# Minibinder variants against a bacterial tetratricopeptide repeat protein

The target is a tetratricopeptide repeat protein from bacteria.

Target sequence: MNLELKILRRDAIPAALEKAHRYRLLNEPEQAESICEDVLSIDPDNQAALASLILALTDRFGSSRPVPPRYVRELLPRLTGDYERAYFAGIIAEREGIAWLRSGQPRSGEAAFVCFHDAMNHFETAEALSPPANDDALLRWNSCARMIMKHPDVYPTDVLATEVYVGD

Starting binder sequence: MLTEKQKRKKKRKKQFAPLYVTVIKKSAKMLGKAVKNGASDEKVIEDAEFLLNLIKNFIKNLKKD

The two are predicted to dock like this:
Amino acid sequence: MNLELKILRRDAIPAALEKAHRYRLLNEPEQAESICEDVLSIDPDNQAALASLILALTDRFGSSRPVPPRYVRELLPRLTGDYERAYFAGIIAEREGIAWLRSGQPRSGEAAFVCFHDAMNHFETAEALSPPANDDALLRWNSCARMIMKHPDVYPTDVLATEVYVGD
Amino acid sequence: MLTEKQKRKKKRKKQFAPLYVTVIKKSAKMLGKAVKNGASDEKVIEDAEFLLNLIKNFIKNLKKD
């Protein structure tokens, strides 16, 4: 079945994006995603819509209806600002790391470690590019560092010594 | 001549190298157990590919700057 979608008026874009933001805060990211798609259908390069779409899609990582992180990364070239590309690349990697931790799968800690370090590299790039008085990248870098330090299943340990005393 | 910011970035890069080595060693041990225990080719390949990705990220970190 193929339903024809209704077209949003251009002058309604600011209010639509505000509604998308509120749906994310209500933990309804698929509703926010739908609104962002409506905006992008008439304004394909809308930077606020692209940023909100990335956030809504990353909110789905680790959910019952996940989206692949690779799909979300394909949106990054559509961001025109160097800061925004680096910052949102960091967000995608950080949220992928959190999804690994929540999954509890084998090697989830090792996978999360790589994700958090990748995020920290992106946030370092974003910090170097950030506008004055914008410390978002610094705050996210510190959050990733704390995730590595505070979670033993993320922080690599030398298990050789344990194996000598207890075996496998 | 490195700035103070560049010196701190290089120091942080050095701090991650031993962490990567620890994670790589753990992953290599898991691969060894899978082979020793006669795991399927699919499982052995999966573990080997995971280890390869860790090594690629380790090298990528060393090549920064």

All structures and binding outcomes described here are computed predictions, not measurements.

## 1. K33R

Our model suggests that K33R has little effect on recognition of the target. The starting design, which is the first baseline, cannot be placed reliably on the target, so K33 in its first helix has no contacts to compare. The arginine keeps the positive charge and finds no lasting partner. The edit is not kept.

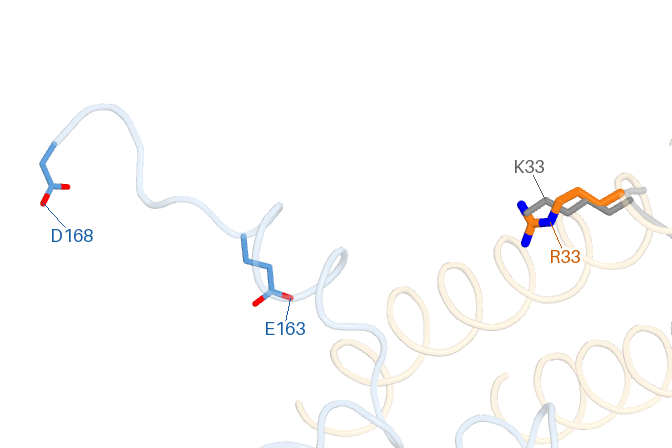
K33R is shown with the old side chain in gray, the new one in orange, and target residues E163 and D168 in blue. Each close-up shows one of several predicted models, with close polar atoms joined by dashes; some don't hold up in repeat predictions, and the text doesn't count them.

## 2. Y20M

Y20M seems to leave predicted affinity about where it is. A flexible methionine replaces an aromatic ring in the binder's first helix, but the binding geometry is uncertain with either residue, so the tie says little about this position. The baseline keeps Y20.

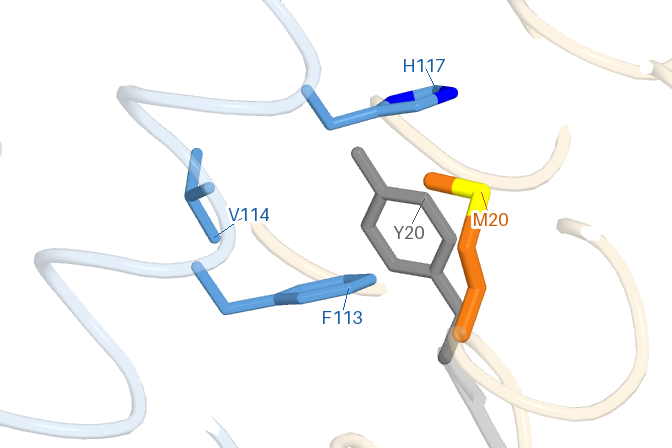
Y20M is shown with target residues F113, V114 and H117.

## 3. F16N and L19F

With F16N and L19F, the binder likely ranks below the baseline in predicted binding. The first helix trades a ring for a small polar amide and gains a ring one turn later. Neither design docks convincingly, so contacts cannot explain the decline or assign it to one edit. Both are dropped.

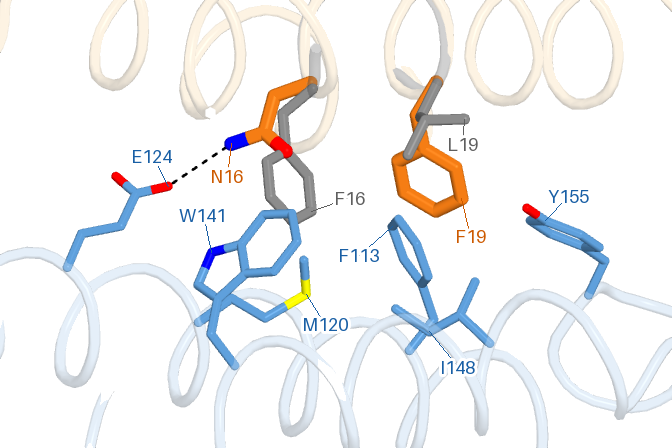
F16N and L19F are shown with target residues including F113, M120 and Y155, with the old binder laid onto the new pose.

## 4. F16W

The model suggests that F16W leaves recognition about the same. Whereas the placement of F16 is unresolved, the tryptophan lies against target residues F113, H117, M120 and I148. This largely hydrophobic patch appears able to accommodate a big ring, but the contacts bring no clear advantage, and F16 stays.

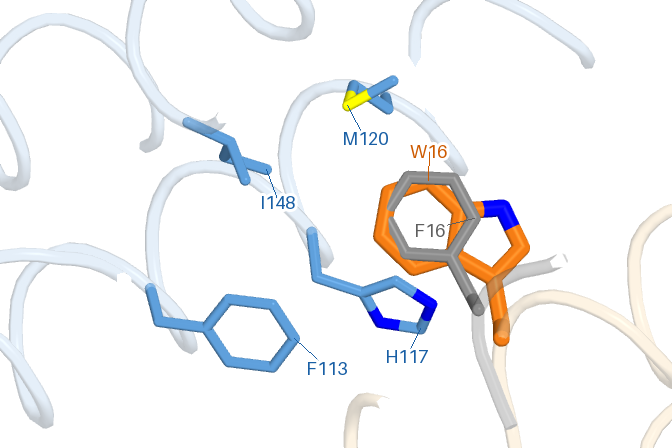
F16W is shown with target residues F113, H117, M120 and I148.

## 5. L19S and E46W

Together, L19S and E46W seem to diminish predicted affinity. The binder loses a hydrophobic side chain from its first helix and a negative charge from its second, where a bulky ring takes over. Either change could matter, and there is no dependable geometry before or after to decide between them. Neither is carried forward.

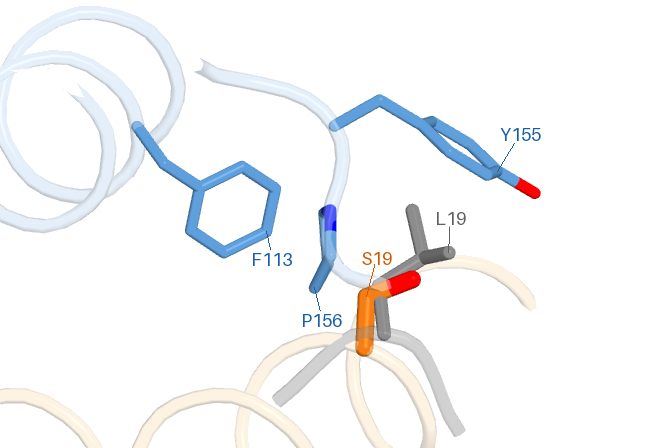
L19S is shown with target residues F113, Y155 and P156.

## 6. K26Q

With K26Q, the binder is predicted to rank below the baseline. Glutamine keeps this first-helix position polar but removes its positive charge. The charge may therefore be useful, although neither design settles on the target well enough to identify a partner. K26 is retained.

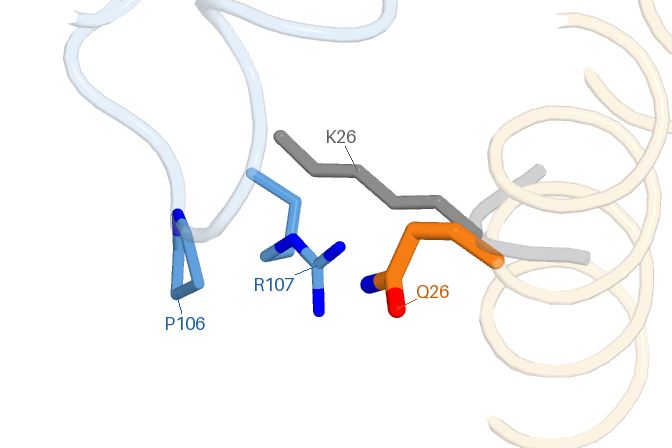
K26Q is shown with target residues P106 and R107, with the old binder superimposed on the new pose.

## 7. F16S and K26Y

Our model suggests that F16S with K26Y hinders recognition of the target. The first helix loses a ring at position 16 and exchanges a charge for a ring at 26. The result agrees with K26Q, but the serine could also be responsible, and the complex remains too uncertain to interpret. The baseline is unchanged.

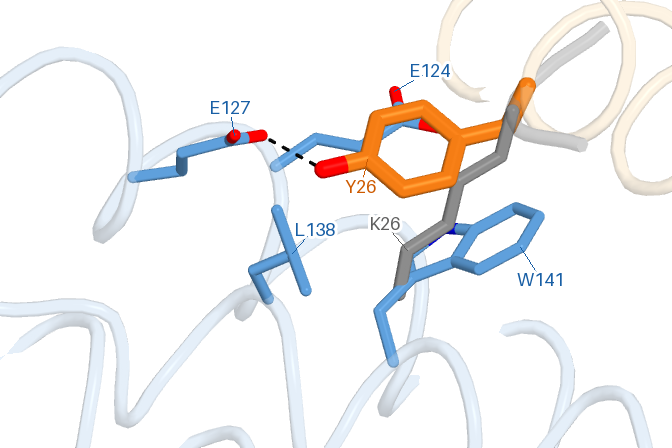
K26Y is shown with target residues E124, E127, L138 and W141, with the old binder laid onto the new pose.

## 8. K26F

K26F seems to lower predicted affinity, again with no trustworthy contacts on either side of the edit. Both a polar amide and a hydrophobic ring fall short as single replacements, which suggests that lysine's charge or long, flexible chain suits this binder position. The edit is set aside.

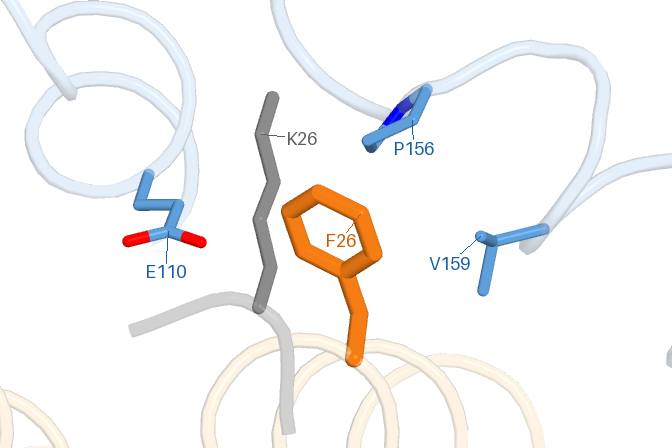
K26F is shown with target residues E110, P156 and V159.

## 9. P18K and M30R

With P18K and M30R, the binder likely ranks far above the baseline in predicted binding, and it now takes up a well-defined position on the target. Binder K18 forms a salt bridge with target E163. Further along the first helix, R30 forms a salt bridge with target E110, rests against R107 and hydrogen-bonds to the backbone of P106.

Both new positive charges thus meet acidic partners. Removing proline may also steady the helix, since proline lacks the backbone hydrogen needed for helical hydrogen bonding. The share due to each edit is unknown, and the pair becomes the new baseline.

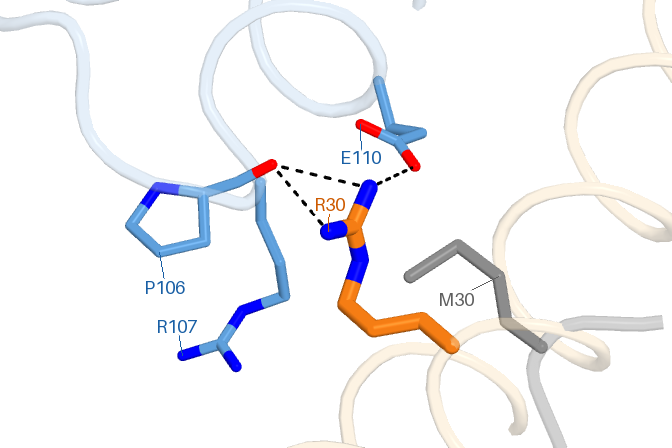
M30R is shown with target residues P106, R107 and E110.

## 10. D47S

The model suggests that D47S makes little difference to recognition. In the binder's second helix, D47 forms a salt bridge with target R107, which serine only grazes. Elsewhere, binder F16 reaches target I148, binder Y20 gains a hydrogen bond to target H117, and binder K43 no longer sits near the like charge of R107. These changes may offset the lost bridge. D47 stays.

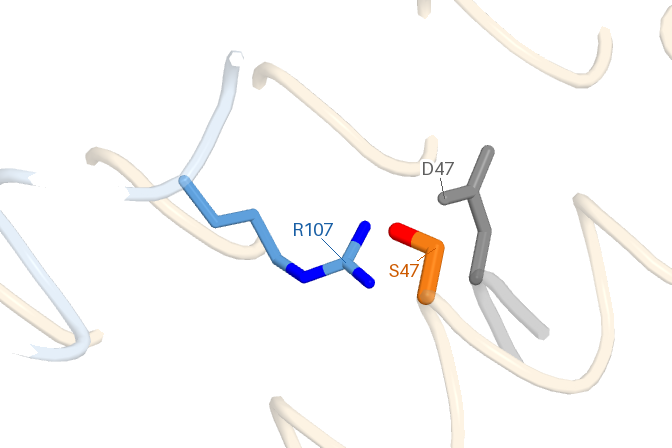
D47S is shown with target residue R107.

## 11. R8L

R8L seems to leave predicted affinity intact. Neither arginine nor leucine makes persistent contact with the target from this early part of the first helix, which probably explains why so large a change in chemistry matters so little. The baseline keeps R8.

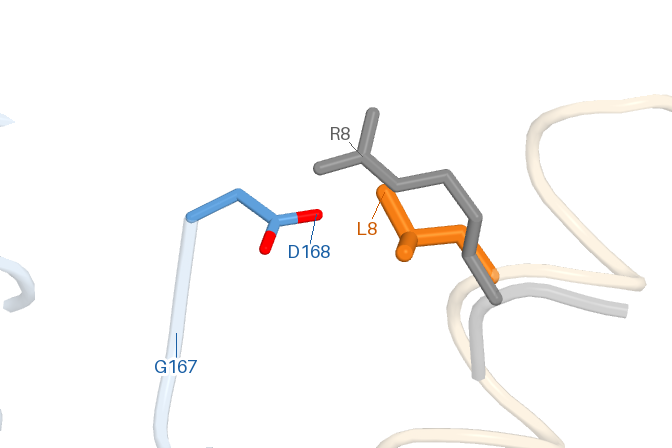
R8L is shown with target residues G167 and D168.

## 12. F16Y and K26L

With F16Y and K26L, the binder is predicted to fall far below the baseline. Before the edits, binder F16 nestles against target F113, H117 and M120, while binder K26 lies along target E110. Afterward, the binder has no reliable placement at all.

The added hydroxyl may be costly to bury in a mostly hydrophobic patch, and leucine removes a positive charge beside an acidic residue. The latter fits the other replacements of K26, but this variant isolates neither edit. Both are discarded.

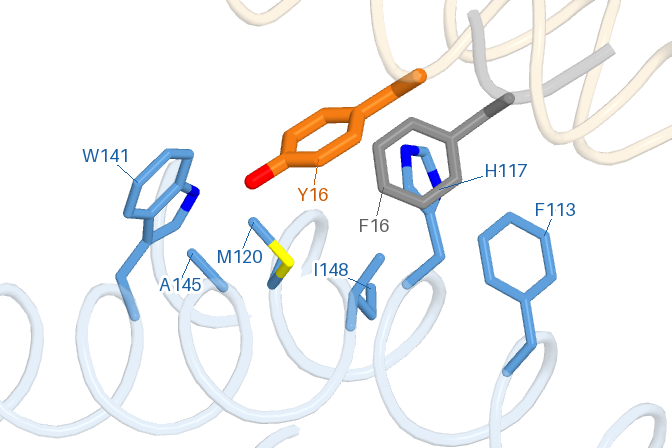
F16Y is shown with target residues F113, H117, M120, W141, A145 and I148.

## 13. K64Q

Our model suggests that K64Q does not appreciably affect recognition. The residue sits in the loop at the binder's C-terminal end, where lysine and glutamine alike only brush target N121. So marginal a contact appears indifferent to the charge, and the edit is not adopted.

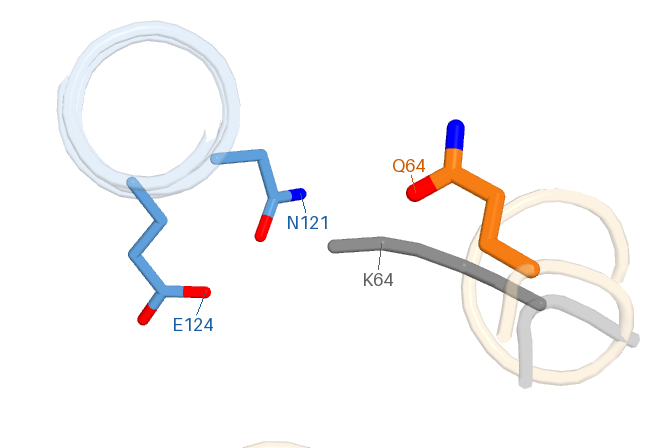
K64Q is shown with target residues N121 and E124.

## 14. N53Y

N53Y seems to enhance predicted affinity. N53, in the binder's second helix, has no consistent target partner, whereas the larger tyrosine reaches target V114. The binder also shifts, bringing its N57 against the same valine. Covering this hydrophobic side chain is a plausible source of the gain, although the shift itself may contribute. Y53 joins the baseline.

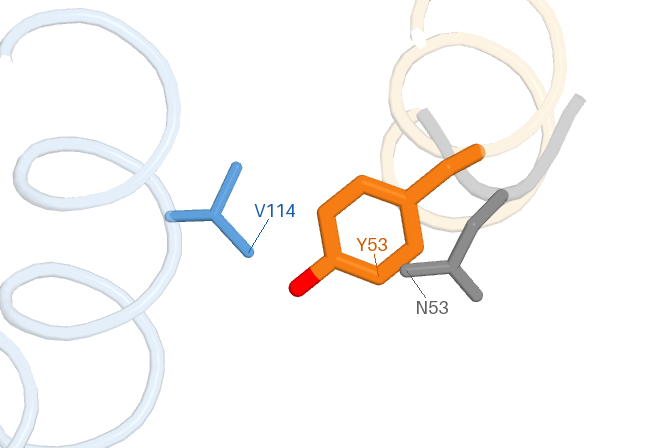
N53Y is shown with target residue V114.

## 15. K43E

With K43E, the binder likely ranks alongside the baseline in predicted binding. K43, in the second helix, holds a positive charge near target R107. Glutamate removes that potential repulsion but forms no stable contact of its own, while binder K26 gains a hydrogen bond to the backbone of target D153. The contacts do not explain why these apparently favorable changes yield no benefit. K43 remains.

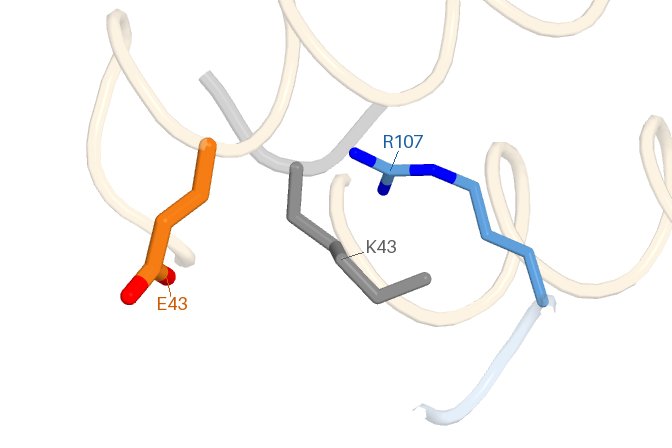
K43E is shown with target residue R107.

## 16. L19I and V23H

The model suggests that L19I with V23H greatly enhances recognition of the target. Both sit in the first helix. Binder L19 contacts target F113 and Y155, and isoleucine extends that footprint to P156 and L160. Binder H23 preserves valine's contacts with target E110 and F113, and also meets V154 and hydrogen-bonds to its backbone.

Nearby, binder Q15 now touches target L160, binder F16 reaches target Y155, and binder Y20 hydrogen-bonds to target H117. The pair appears to seat the helix more snugly against the target loop spanning V154 to P156, combining hydrophobic fit with a polar anchor. Neither edit can be credited alone, and both enter the baseline.

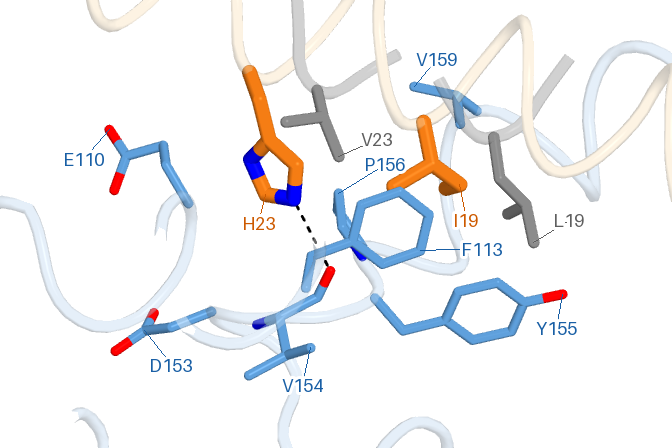
L19I and V23H are shown with target residues including E110, F113, V154, Y155 and P156.

## 17. I19Y

I19Y seems to weaken predicted affinity. Tyrosine retains isoleucine's contacts with target F113, Y155 and P156 but loses L160. Binder H23 gains contact with P156, yet binder Q15, F16 and K64 part from target L160, Y155 and N121, respectively. The ring may be too bulky to let the rest of the binder sit closely. I19 is kept.

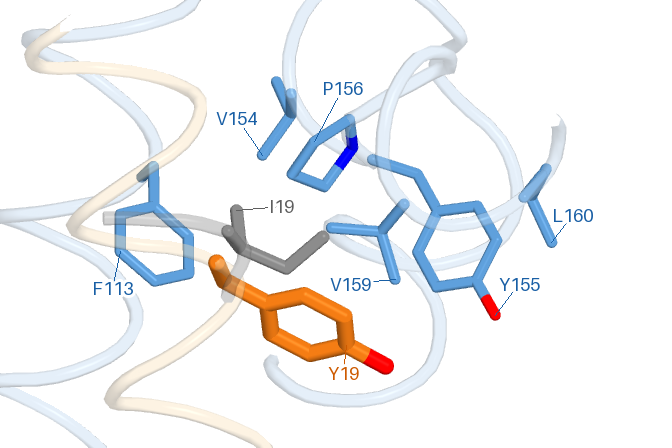
I19Y is shown with target residues including F113, Y155, P156 and L160.

## 18. T22F and H23N

With T22F and H23N, the binder is expected to rank far below the baseline. In the first helix, T22 touches target P156, and phenylalanine adds V154. Asparagine keeps histidine's contact with target E110 and its hydrogen bond to the V154 backbone, but gives up the packing against F113 and V154. Binder Q15 and F16 lose target L160 and Y155, respectively, although binder K26 gains a hydrogen bond to the backbone of target D153.

Preserving the bond to V154 is therefore not enough here. The histidine ring may be needed, or F22 may crowd the target loop. Neither edit is kept.

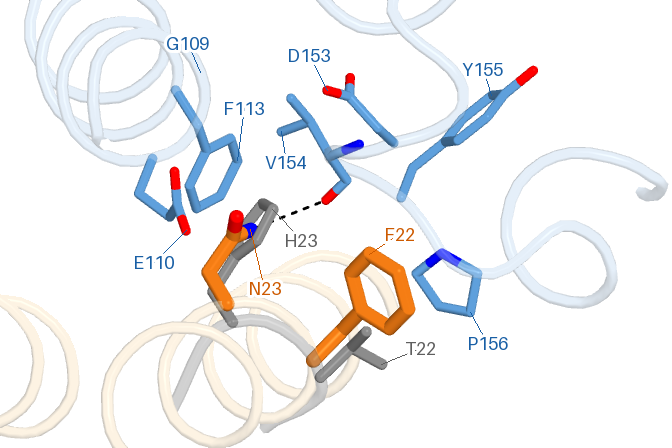
T22F and H23N are shown with target residues including E110, F113, D153, V154 and P156.

## The best design and what the target favors

The best design is variant 16, which carries P18K, L19I, V23H, M30R and N53Y. It is predicted to bind far better than the starting design, with a confidently modelled interface.

Final binder sequence: MLTEKQKRKKKRKKQFAKIYVTHIKKSAKRLGKAVKNGASDEKVIEDAEFLLYLIKNFIKNLKKD

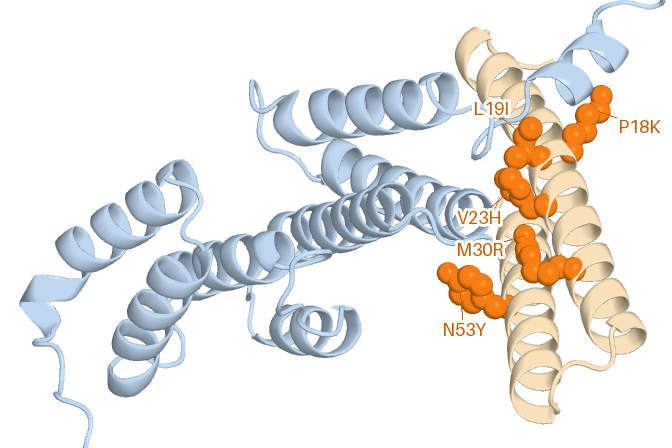
The whole final complex is shown with the target in pale blue, the binder in pale orange, and side chains that differ from the start as orange spheres.

The predictions favor a first helix that fits closely around target F113 and the loop from V154 to P156. Binder F16, I19, Y20 and H23 form this core. The preferred side chains are a hydrophobic ring at 16, a branched aliphatic group at 19, and a ring that can also hydrogen-bond at 23. On the second helix, the predictions favor tyrosine at 53 to cover target V114.

Around the core, the modelled interface pairs opposite charges. Binder K18 meets target E163, binder K26 and R30 flank target E110, and binder R12, which no variant tests, meets target E124. Binder E46 and D47 pair with target R107, although D47 appears dispensable. The edits at binder positions 8, 33, 43 and 64 make little difference.

The predictions argue against replacing K26 with a neutral residue or putting a bulky ring at 19. On the weaker evidence of paired edits, they also discourage serine at 19, small polar residues or tyrosine at 16, and a large residue at 22 combined with loss of the ring at 23.